Researcher: The target is NADPH-dependent 1-acyldihydroxyacetone phosphate reductase from the Fusarium fujikuroi species complex.

Target sequence: MIRDAYVQDLFQVNLFGHMSVTRAILPRFRAQGHGRIGFASSASSWGPLPFMSHYAASKAALSTYIESLHKKVRPFGISCFGFICGNFPTRLGHPGDEDGPEFAIQGPSIADYNKLMAELGLMFAKAFAQRTGELDKVAKVMVDIMKGEGIAAGKPWAVGIAIGSDAFDCGEQKCEEQLKVLNEWKDVSYAKDRDDHDHSTLKGYKLYRFSLLRIVFLSYYYLSL

Starting minibinder: MLSYEVLRKYLEEAKDDTIVIIAKYYNKKDGKYYYRVLEKDPETNKVREFIVDRDGNIVEELS

Predicted starting complex, target first:
């Protein structure tokens, strides 16, 4: 049983605190008329695993917040980047600092899940042990993305960018599954529409929705998030 | 844990824009999470580091 206090602390750390820091920074960025803000999110927002539902939810909320924030602050010349990180530590430290505790997978007390919990715990331990040497590469990739230089040169802008092949695989799987569901259920989704509904308006609106305030040319919509 | 020194190095190479990275920071003395903010100043190319609490208040500025 996961307690409400644990979940509240999880969301405070992963979501509300990032919102608070952002609110403290934005007045300066609006006044100067430019700036780029990077946030660490997680592939678990795309591919949540059993027994990490609250962690995955907190990261999905952060990713959605970043997407909406970007649209809000674009008129001021501000861009936001959500890094959809694979299985590696994203805390920032100096040499000699220690990692803090992560929010652990919190399983139910029901014994029926114990085998699955053990398998997940082992998977994470192995993945973390393999990823320590990659952190310098992660830092370089993140900065290249934010600058639009190096390995990110010539890439179209995007607010949610996968870091790590595991994050990419989660995102690819999510997109494929969701597109399949959309197509299979399209008749149900359309059933409430009036017979005279103009679907061409939805097409134009879909292209515009990432540029909804007409502040960014429609070309950004085609780069979709 | 992402290394501050590596991020600082690459941020100092950036030009012509302000770049901010916001990441969790754990203070082991009080057992609480804070937020480390790295801000690259485009005019000086210097990176500043701020420790920010959960309410958005700067509680420490490091050079």
């Amino acid at each position: 049983m996961i307690r409400d206090a644990y979940v509240q602390d999880l969301f405070q750390v992963n979501l509300f605190g990032h919102m608070s820091v952002t609110r403290a920074i934005l007045p300066r960025f609006r006044a100067q008329g430019h700036g780029r803000i990077g946030f660490a999110s997680s592939a678990s927002s795309w591919g949540p695993l059993p027994f990490m539902s609250h962690y995955a939810a907190s990261k999905a909320a952060l990713s959605t917040y970043i997407e909406s924030l970007h649209k809000k602050v674009r008129p001021f010349g501000i861009s936001c980047f959500g890094f959809i990180c694979g299985n590696f530590p994203t805390r920032l430290g100096h040499p000699g600092d220690e990692d803090g505790p992560e929010f652990a997978i919190q399983g139910p007390s029901i014994a029926d899940y114990n085998k699955l919990m053990a398998e997940l715990g082992l998977m994470f331990a192995k993945a973390f042990a393999q990823r320590t040497g990659e952190l310098d590469k992660v830092a370089k990739v993140m900065v290249d993305i934010m600058k639009g230089e190096g390995i990110a040169a010539g890439k179209p802008w995007a607010v949610g960018i996968a870091i790590g092949s595991d994050a990419f695989d989660c995102g690819e799987q999510k997109c494929e599954e969701q597109l399949k569901v959309l197509n299979e259920w399209k008749d149900v989704s359309y059933a409430k529409d009036r017979d005279d509904h103009d679907h061409s308006t939805l097409k134009g609106y879909k292209l515009y929705r990432f540029s909804l305030l007409r502040i960014v040319f429609l070309s950004y919509y085609y780069l979709s998030l | 844990m992402l290394s501050y020194e590596v991020l600082r190095k690459y941020l100092e190479e950036a030009k012509d824009d302000t770049i901010v990275i916001i990441a969790k920071y754990y203070n082991k003395k009080d057992g609480k999470y804070y937020y480390r903010v790295l801000e690259k100043d485009p005019e000086t190319n210097k990176v500043r580091e701020f420790i920010v609490d959960r309410d958005g208040n700067i509680v420490e500025e490091l050079s």

Modeller: The structures and binding effects discussed here, however plausible, are all computed rather than measured.

Researcher: The first round is Ala23→Leu, in the binder's first strand, where alanine touches target Leu92. Should binding rise or fall?

Modeller: It is predicted to rise, so the mutation enters the parent sequence. Leucine meets the same Leu92, probably covering that hydrophobic side chain more fully.

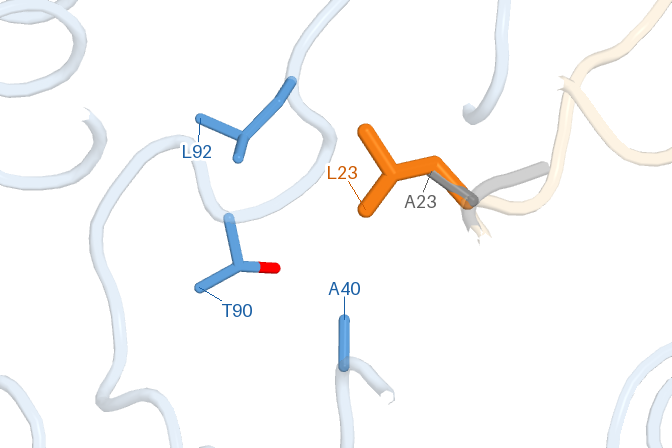
Ala23→Leu with target Ala40, Thr90 and Leu92, showing the old side chain in gray, the new in orange and target residues in blue. Dashes in these pictures mark polar contacts in a single prediction; the description keeps to bonds found in a majority of the models.

Researcher: Helix residue Tyr10 rests on target Ala139, Lys140 and Val143. Would Tyr10→Leu impair recognition?

Modeller: Yes, in the prediction, so tyrosine stays. Leucine misses Ala139, and binder Val6 loses target Asp136 and Ala139. The broad ring may help seat the two helices together.

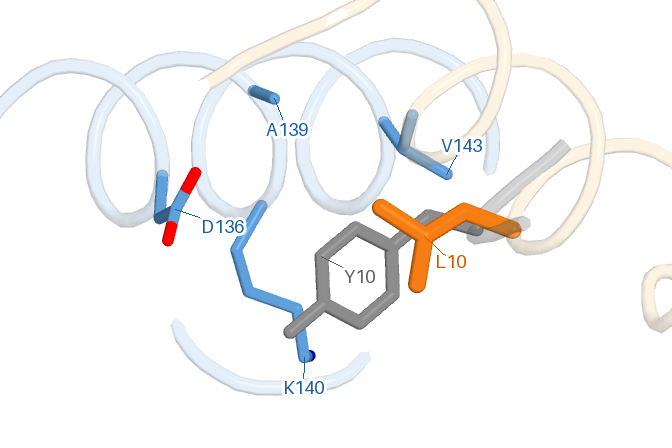
Tyr10→Leu with target Asp136, Ala139, Lys140 and Val143.

Researcher: In the strands, Ile22 touches target Val21, Ile25 and Phe39 and pairs with Gly38's backbone, while Tyr33 touches target Val13. Does Ile22→Arg/Tyr33→Glu make a better or worse binder?

Modeller: A far worse one computationally, with no reliable bound structure. Both put charge against hydrophobic surface, which is probably costly, but their effects cannot be separated.

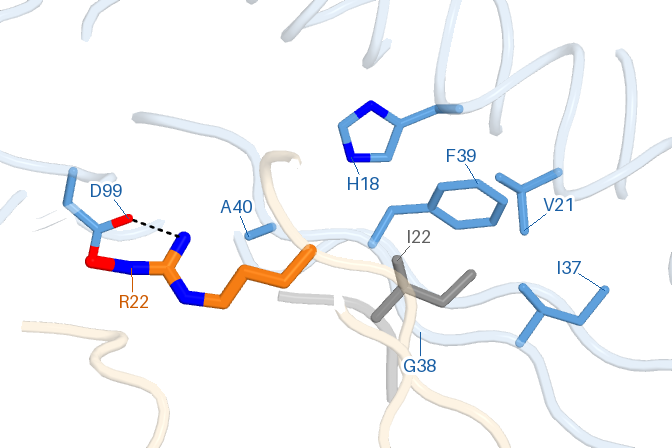
Ile22→Arg with target Val21, Gly38 and Phe39.

Researcher: Leu7, in the helix, contacts target Ala139. Which way does Leu7→Trp move binding?

Modeller: Down, most likely. Tryptophan also reaches target Met142 and Val143, but binder Tyr35 loses its hydrogen bond to target Gln12's backbone. The bulky ring may nudge the binder out of place.

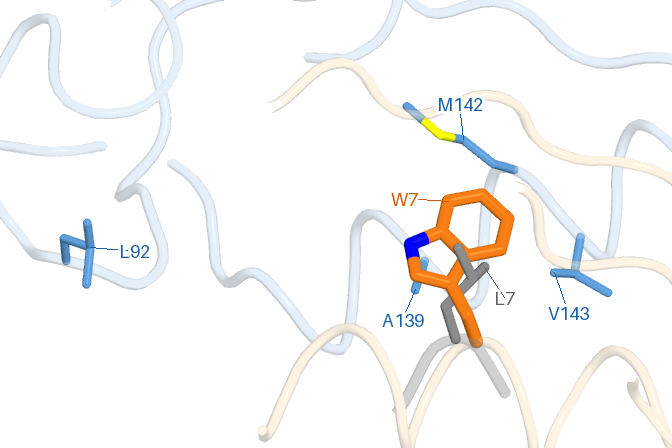
Leu7→Trp with target Leu92, Ala139, Met142 and Val143.

Researcher: Glu39, in the second strand, forms a salt bridge with target Arg28. Suppose I say Glu39→Lys harms recognition. True?

Modeller: True, as modelled. Lysine finds no lasting partner, presumably because the reversal replaces attraction to Arg28 with repulsion.

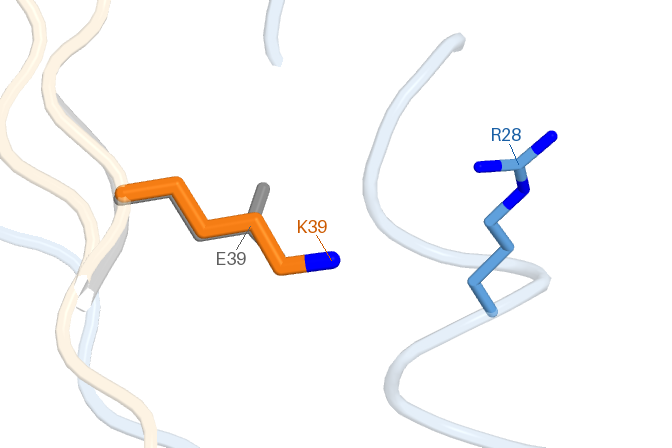
Glu39→Lys with target Arg28.

Researcher: In the first strand, Val20 touches target Phe29 and hydrogen-bonds to the backbone of target Arg36 and Gly38, while Ile21 touches target Met146. Is Val20→Ile/Ile21→Val better or worse?

Modeller: Far worse in the prediction, which settles on no convincing complex. This strand pairing may demand an exact side-chain fit, though either mutation could be responsible.

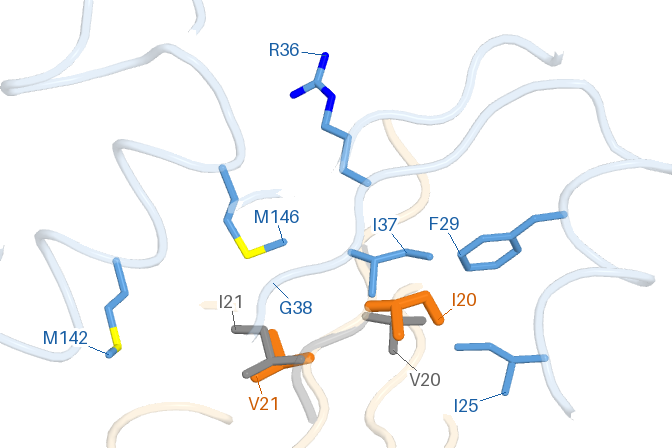
Val20→Ile/Ile21→Val with target Phe29, Arg36, Gly38 and Met146.

Researcher: Ala14, in the loop after the helix, touches target Lys147. Would Ala14→Asn raise or lower binding?

Modeller: Raise it, by prediction, and the parent sequence takes it up. Asparagine still touches Lys147, while binder Met1 gains target Leu92, Gly93 and Asp97, and Val6 and Lys24 lose some packing. The local contacts don't explain the gain.

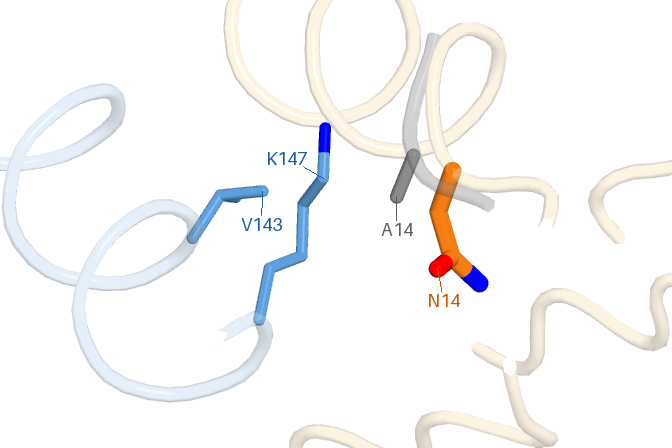
Ala14→Asn with target Val143 and Lys147.

Researcher: Loop residue Thr18 lies against target Phe29 and hydrogen-bonds to target Gln32 and the Arg36 backbone. Does recognition suffer with Thr18→Gly?

Modeller: The modelled loss is large. Only the backbone bond survives at this position. Glycine leaves Phe29 uncovered and may loosen the entry to the first strand.

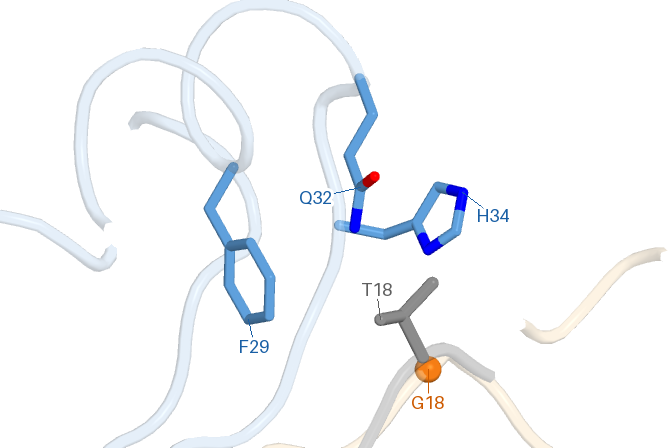
Thr18→Gly with target Phe29, Gln32 and His34.

Researcher: Ser3, just before the helix, only grazes target Leu92 and Gly93. Is the binder better or worse with Ser3→Trp?

Modeller: Predicted to be worse. Tryptophan contacts target Leu92, Leu135 and Met142, but binder Met1 loses target Arg91, Leu92 and Gly93. The ring seems to displace the binder's own N-terminus.

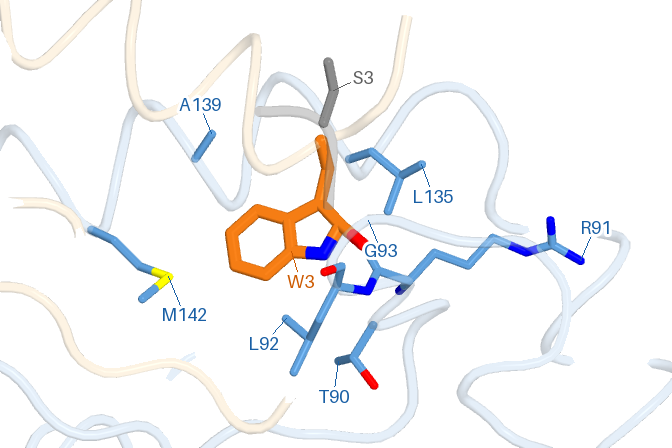
Ser3→Trp with target Arg91, Leu92, Gly93, Leu135 and Met142.

Researcher: The binder's Arg36, in the second strand, touches target Leu92, hydrogen-bonds to His94 and forms a salt bridge with Asp97. Does Arg36→Gln send binding up or down?

Modeller: Neither; predicted binding barely moves, and arginine stays. Glutamine makes no persistent contact, while the backbones of binder Leu11 and Glu13 gain bonds to target Lys147. Those may compensate, or the salt bridge may contribute little.

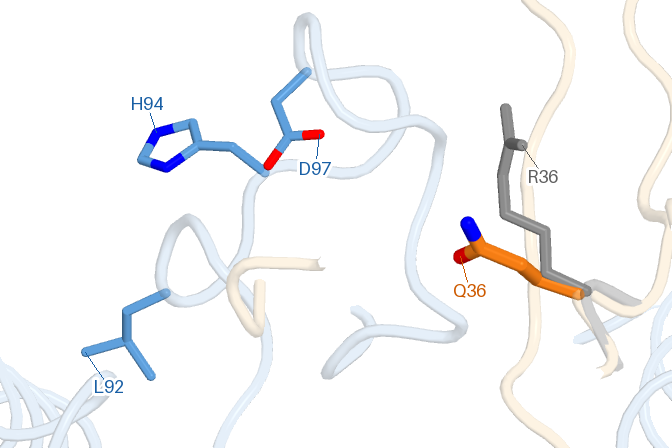
Arg36→Gln with target Leu92, His94 and Asp97.

Researcher: Thr18 holds target Phe29 and Gln32. Tyr35, in the second strand, lies on target Gly17, His18 and Val21 and hydrogen-bonds to the Gln12 and Val13 backbone. Is it true that Thr18→Ala/Tyr35→Ala impairs recognition?

Modeller: Yes, severely in the prediction, with no dependable binding arrangement. Both remove packing and hydrogen-bonding groups. The glycine result makes position 18 a suspect, but Tyr35's share is unknown.

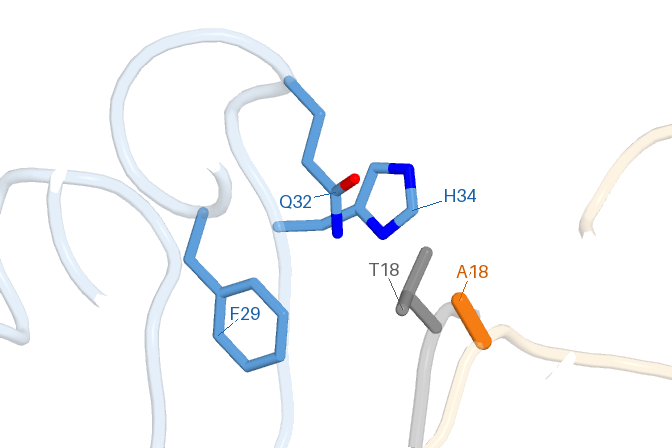
Thr18→Ala with target Phe29, Gln32 and His34.

Researcher: Ile21 sits in the first strand against target Met146. Does Ile21→Arg give a better or worse binder?

Modeller: A much worse one is expected, and its placement is uncertain. A long, charged side chain probably cannot fit this snug hydrophobic site.

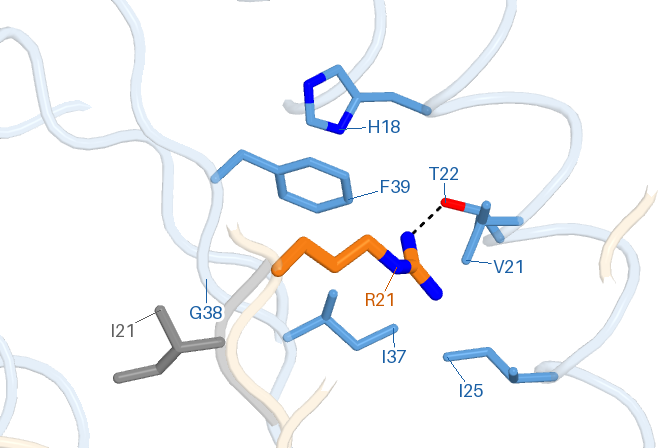
Ile21→Arg with target Val21, Ile25, Ile37 and Phe39.

Researcher: Next to Thr18, with its Phe29 and Gln32 contacts, strand residue Ile19 touches target Met146 and Lys147. Would Thr18→Tyr/Ile19→Tyr strengthen or weaken binding?

Modeller: Likely neither, so the parent sequence stands. Tyr18 packs against Phe29 and Gln32 and keeps the backbone bond, while Tyr19 adds target Arg36. Covering Phe29 may matter more than threonine's hydrogen bond, although the two mutations could offset each other.

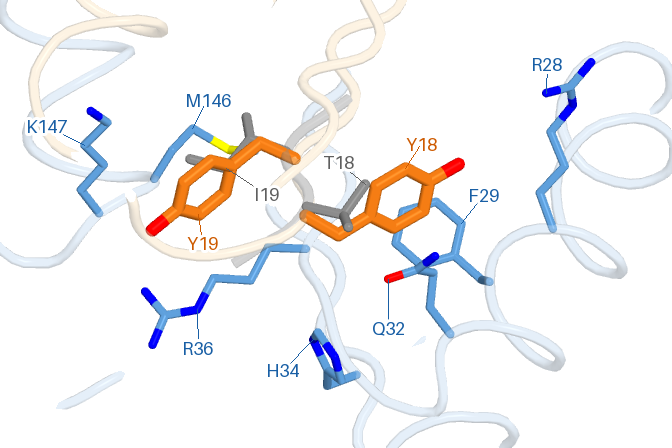
Thr18→Tyr/Ile19→Tyr with target Phe29, Gln32, Arg36, Met146 and Lys147.

Researcher: In the loops, Asp16 sits near the like-charged target Glu149, while Arg54 forms a salt bridge with target Asp9 and contacts Gln12. Would Asp16→Ser/Arg54→Leu hurt recognition?

Modeller: No, predicted recognition improves, and both join the parent sequence. Ser16 touches target Lys147, and Leu54 rests on target Gln12 and Val13. Relieved repulsion or new packing could explain it, but this round cannot tell which.

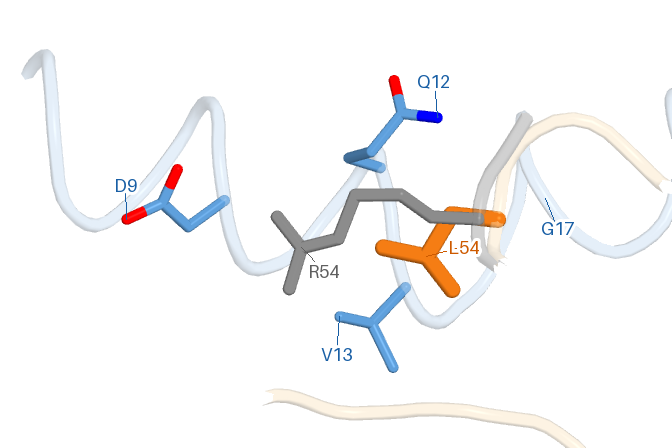
Arg54→Leu with target Asp9, Gln12 and Val13.

Researcher: Tyr10 now touches target Lys140 and Val143, with a backbone bond to Lys147, and Glu39 pairs with target Arg28. Better or worse with Tyr10→Met/Glu39→Asp?

Modeller: Much worse, as computed. Methionine keeps the packing partners but not the Lys147 bond, aspartate keeps the salt bridge, and binder Met1 loses target Leu92, Gly93 and Asp97. Losing the ring would fit the Tyr10→Leu result, but the shorter acid may also contribute.

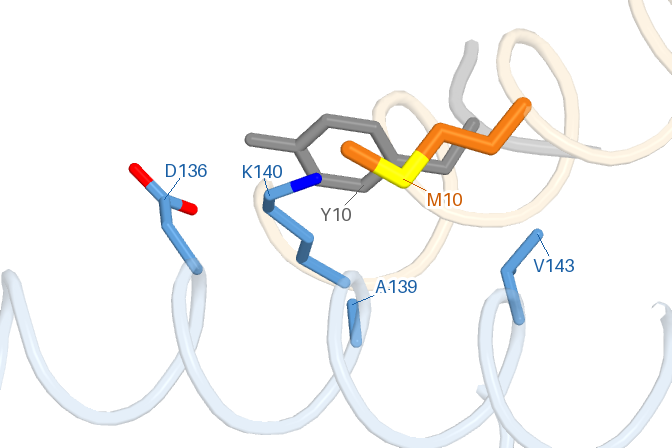
Tyr10→Met with target Asp136, Ala139, Lys140 and Val143.

Researcher: Leu54 lies against target Gln12 and Val13. Does binding rise or fall with Leu54→Gln?

Modeller: It is expected to hold steady, and leucine stays. Glutamine trades that packing for a backbone hydrogen bond to target Ser20. The earlier gain therefore probably came from Asp16→Ser or from removing arginine, rather than from leucine specifically.

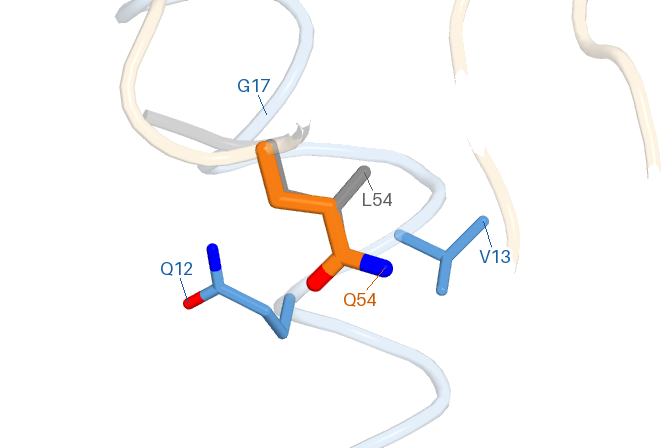
Leu54→Gln with target Gln12, Val13 and Gly17.

Researcher: Which design is best overall?

Modeller: The one carrying Ala14→Asn/Asp16→Ser/Ala23→Leu/Arg54→Leu, which is predicted to bind far better than the starting design, with a confidently modelled interface.

Final sequence: MLSYEVLRKYLEENKSDTIVIILKYYNKKDGKYYYRVLEKDPETNKVREFIVDLDGNIVEELS

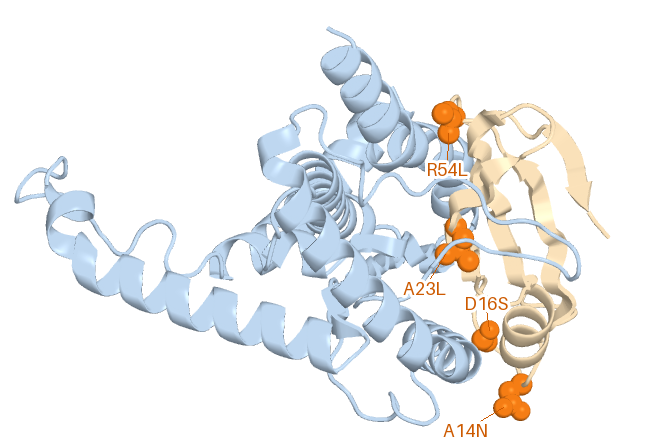
The final complex, with the target in pale blue, the binder in pale orange and side chains that differ from the start as orange spheres.

Researcher: What does this target want from a binder?

Modeller: The predictions favor a strand paired with the backbone of target Arg36 and Gly38, carrying closely fitting hydrophobic side chains: Val20, Ile21, Ile22 and Leu23, the last against target Leu92. Binder position 18 appears to need enough side chain to cover target Phe29. They also favor tyrosine at 10 against target Lys140 and Val143, glutamate at 39 facing target Arg28, and asparagine at 14. Neutral residues at 16 and 54 help as a pair, and Tyr33 and Tyr35 are worth keeping, though neither is changed alone. Binder positions 36 and 54 tolerate glutamine.

The predictions argue against charge in the strand's hydrophobic stretch, lysine at 39, glycine at 18, and tryptophan at 3 or 7, where extra contacts come with losses elsewhere.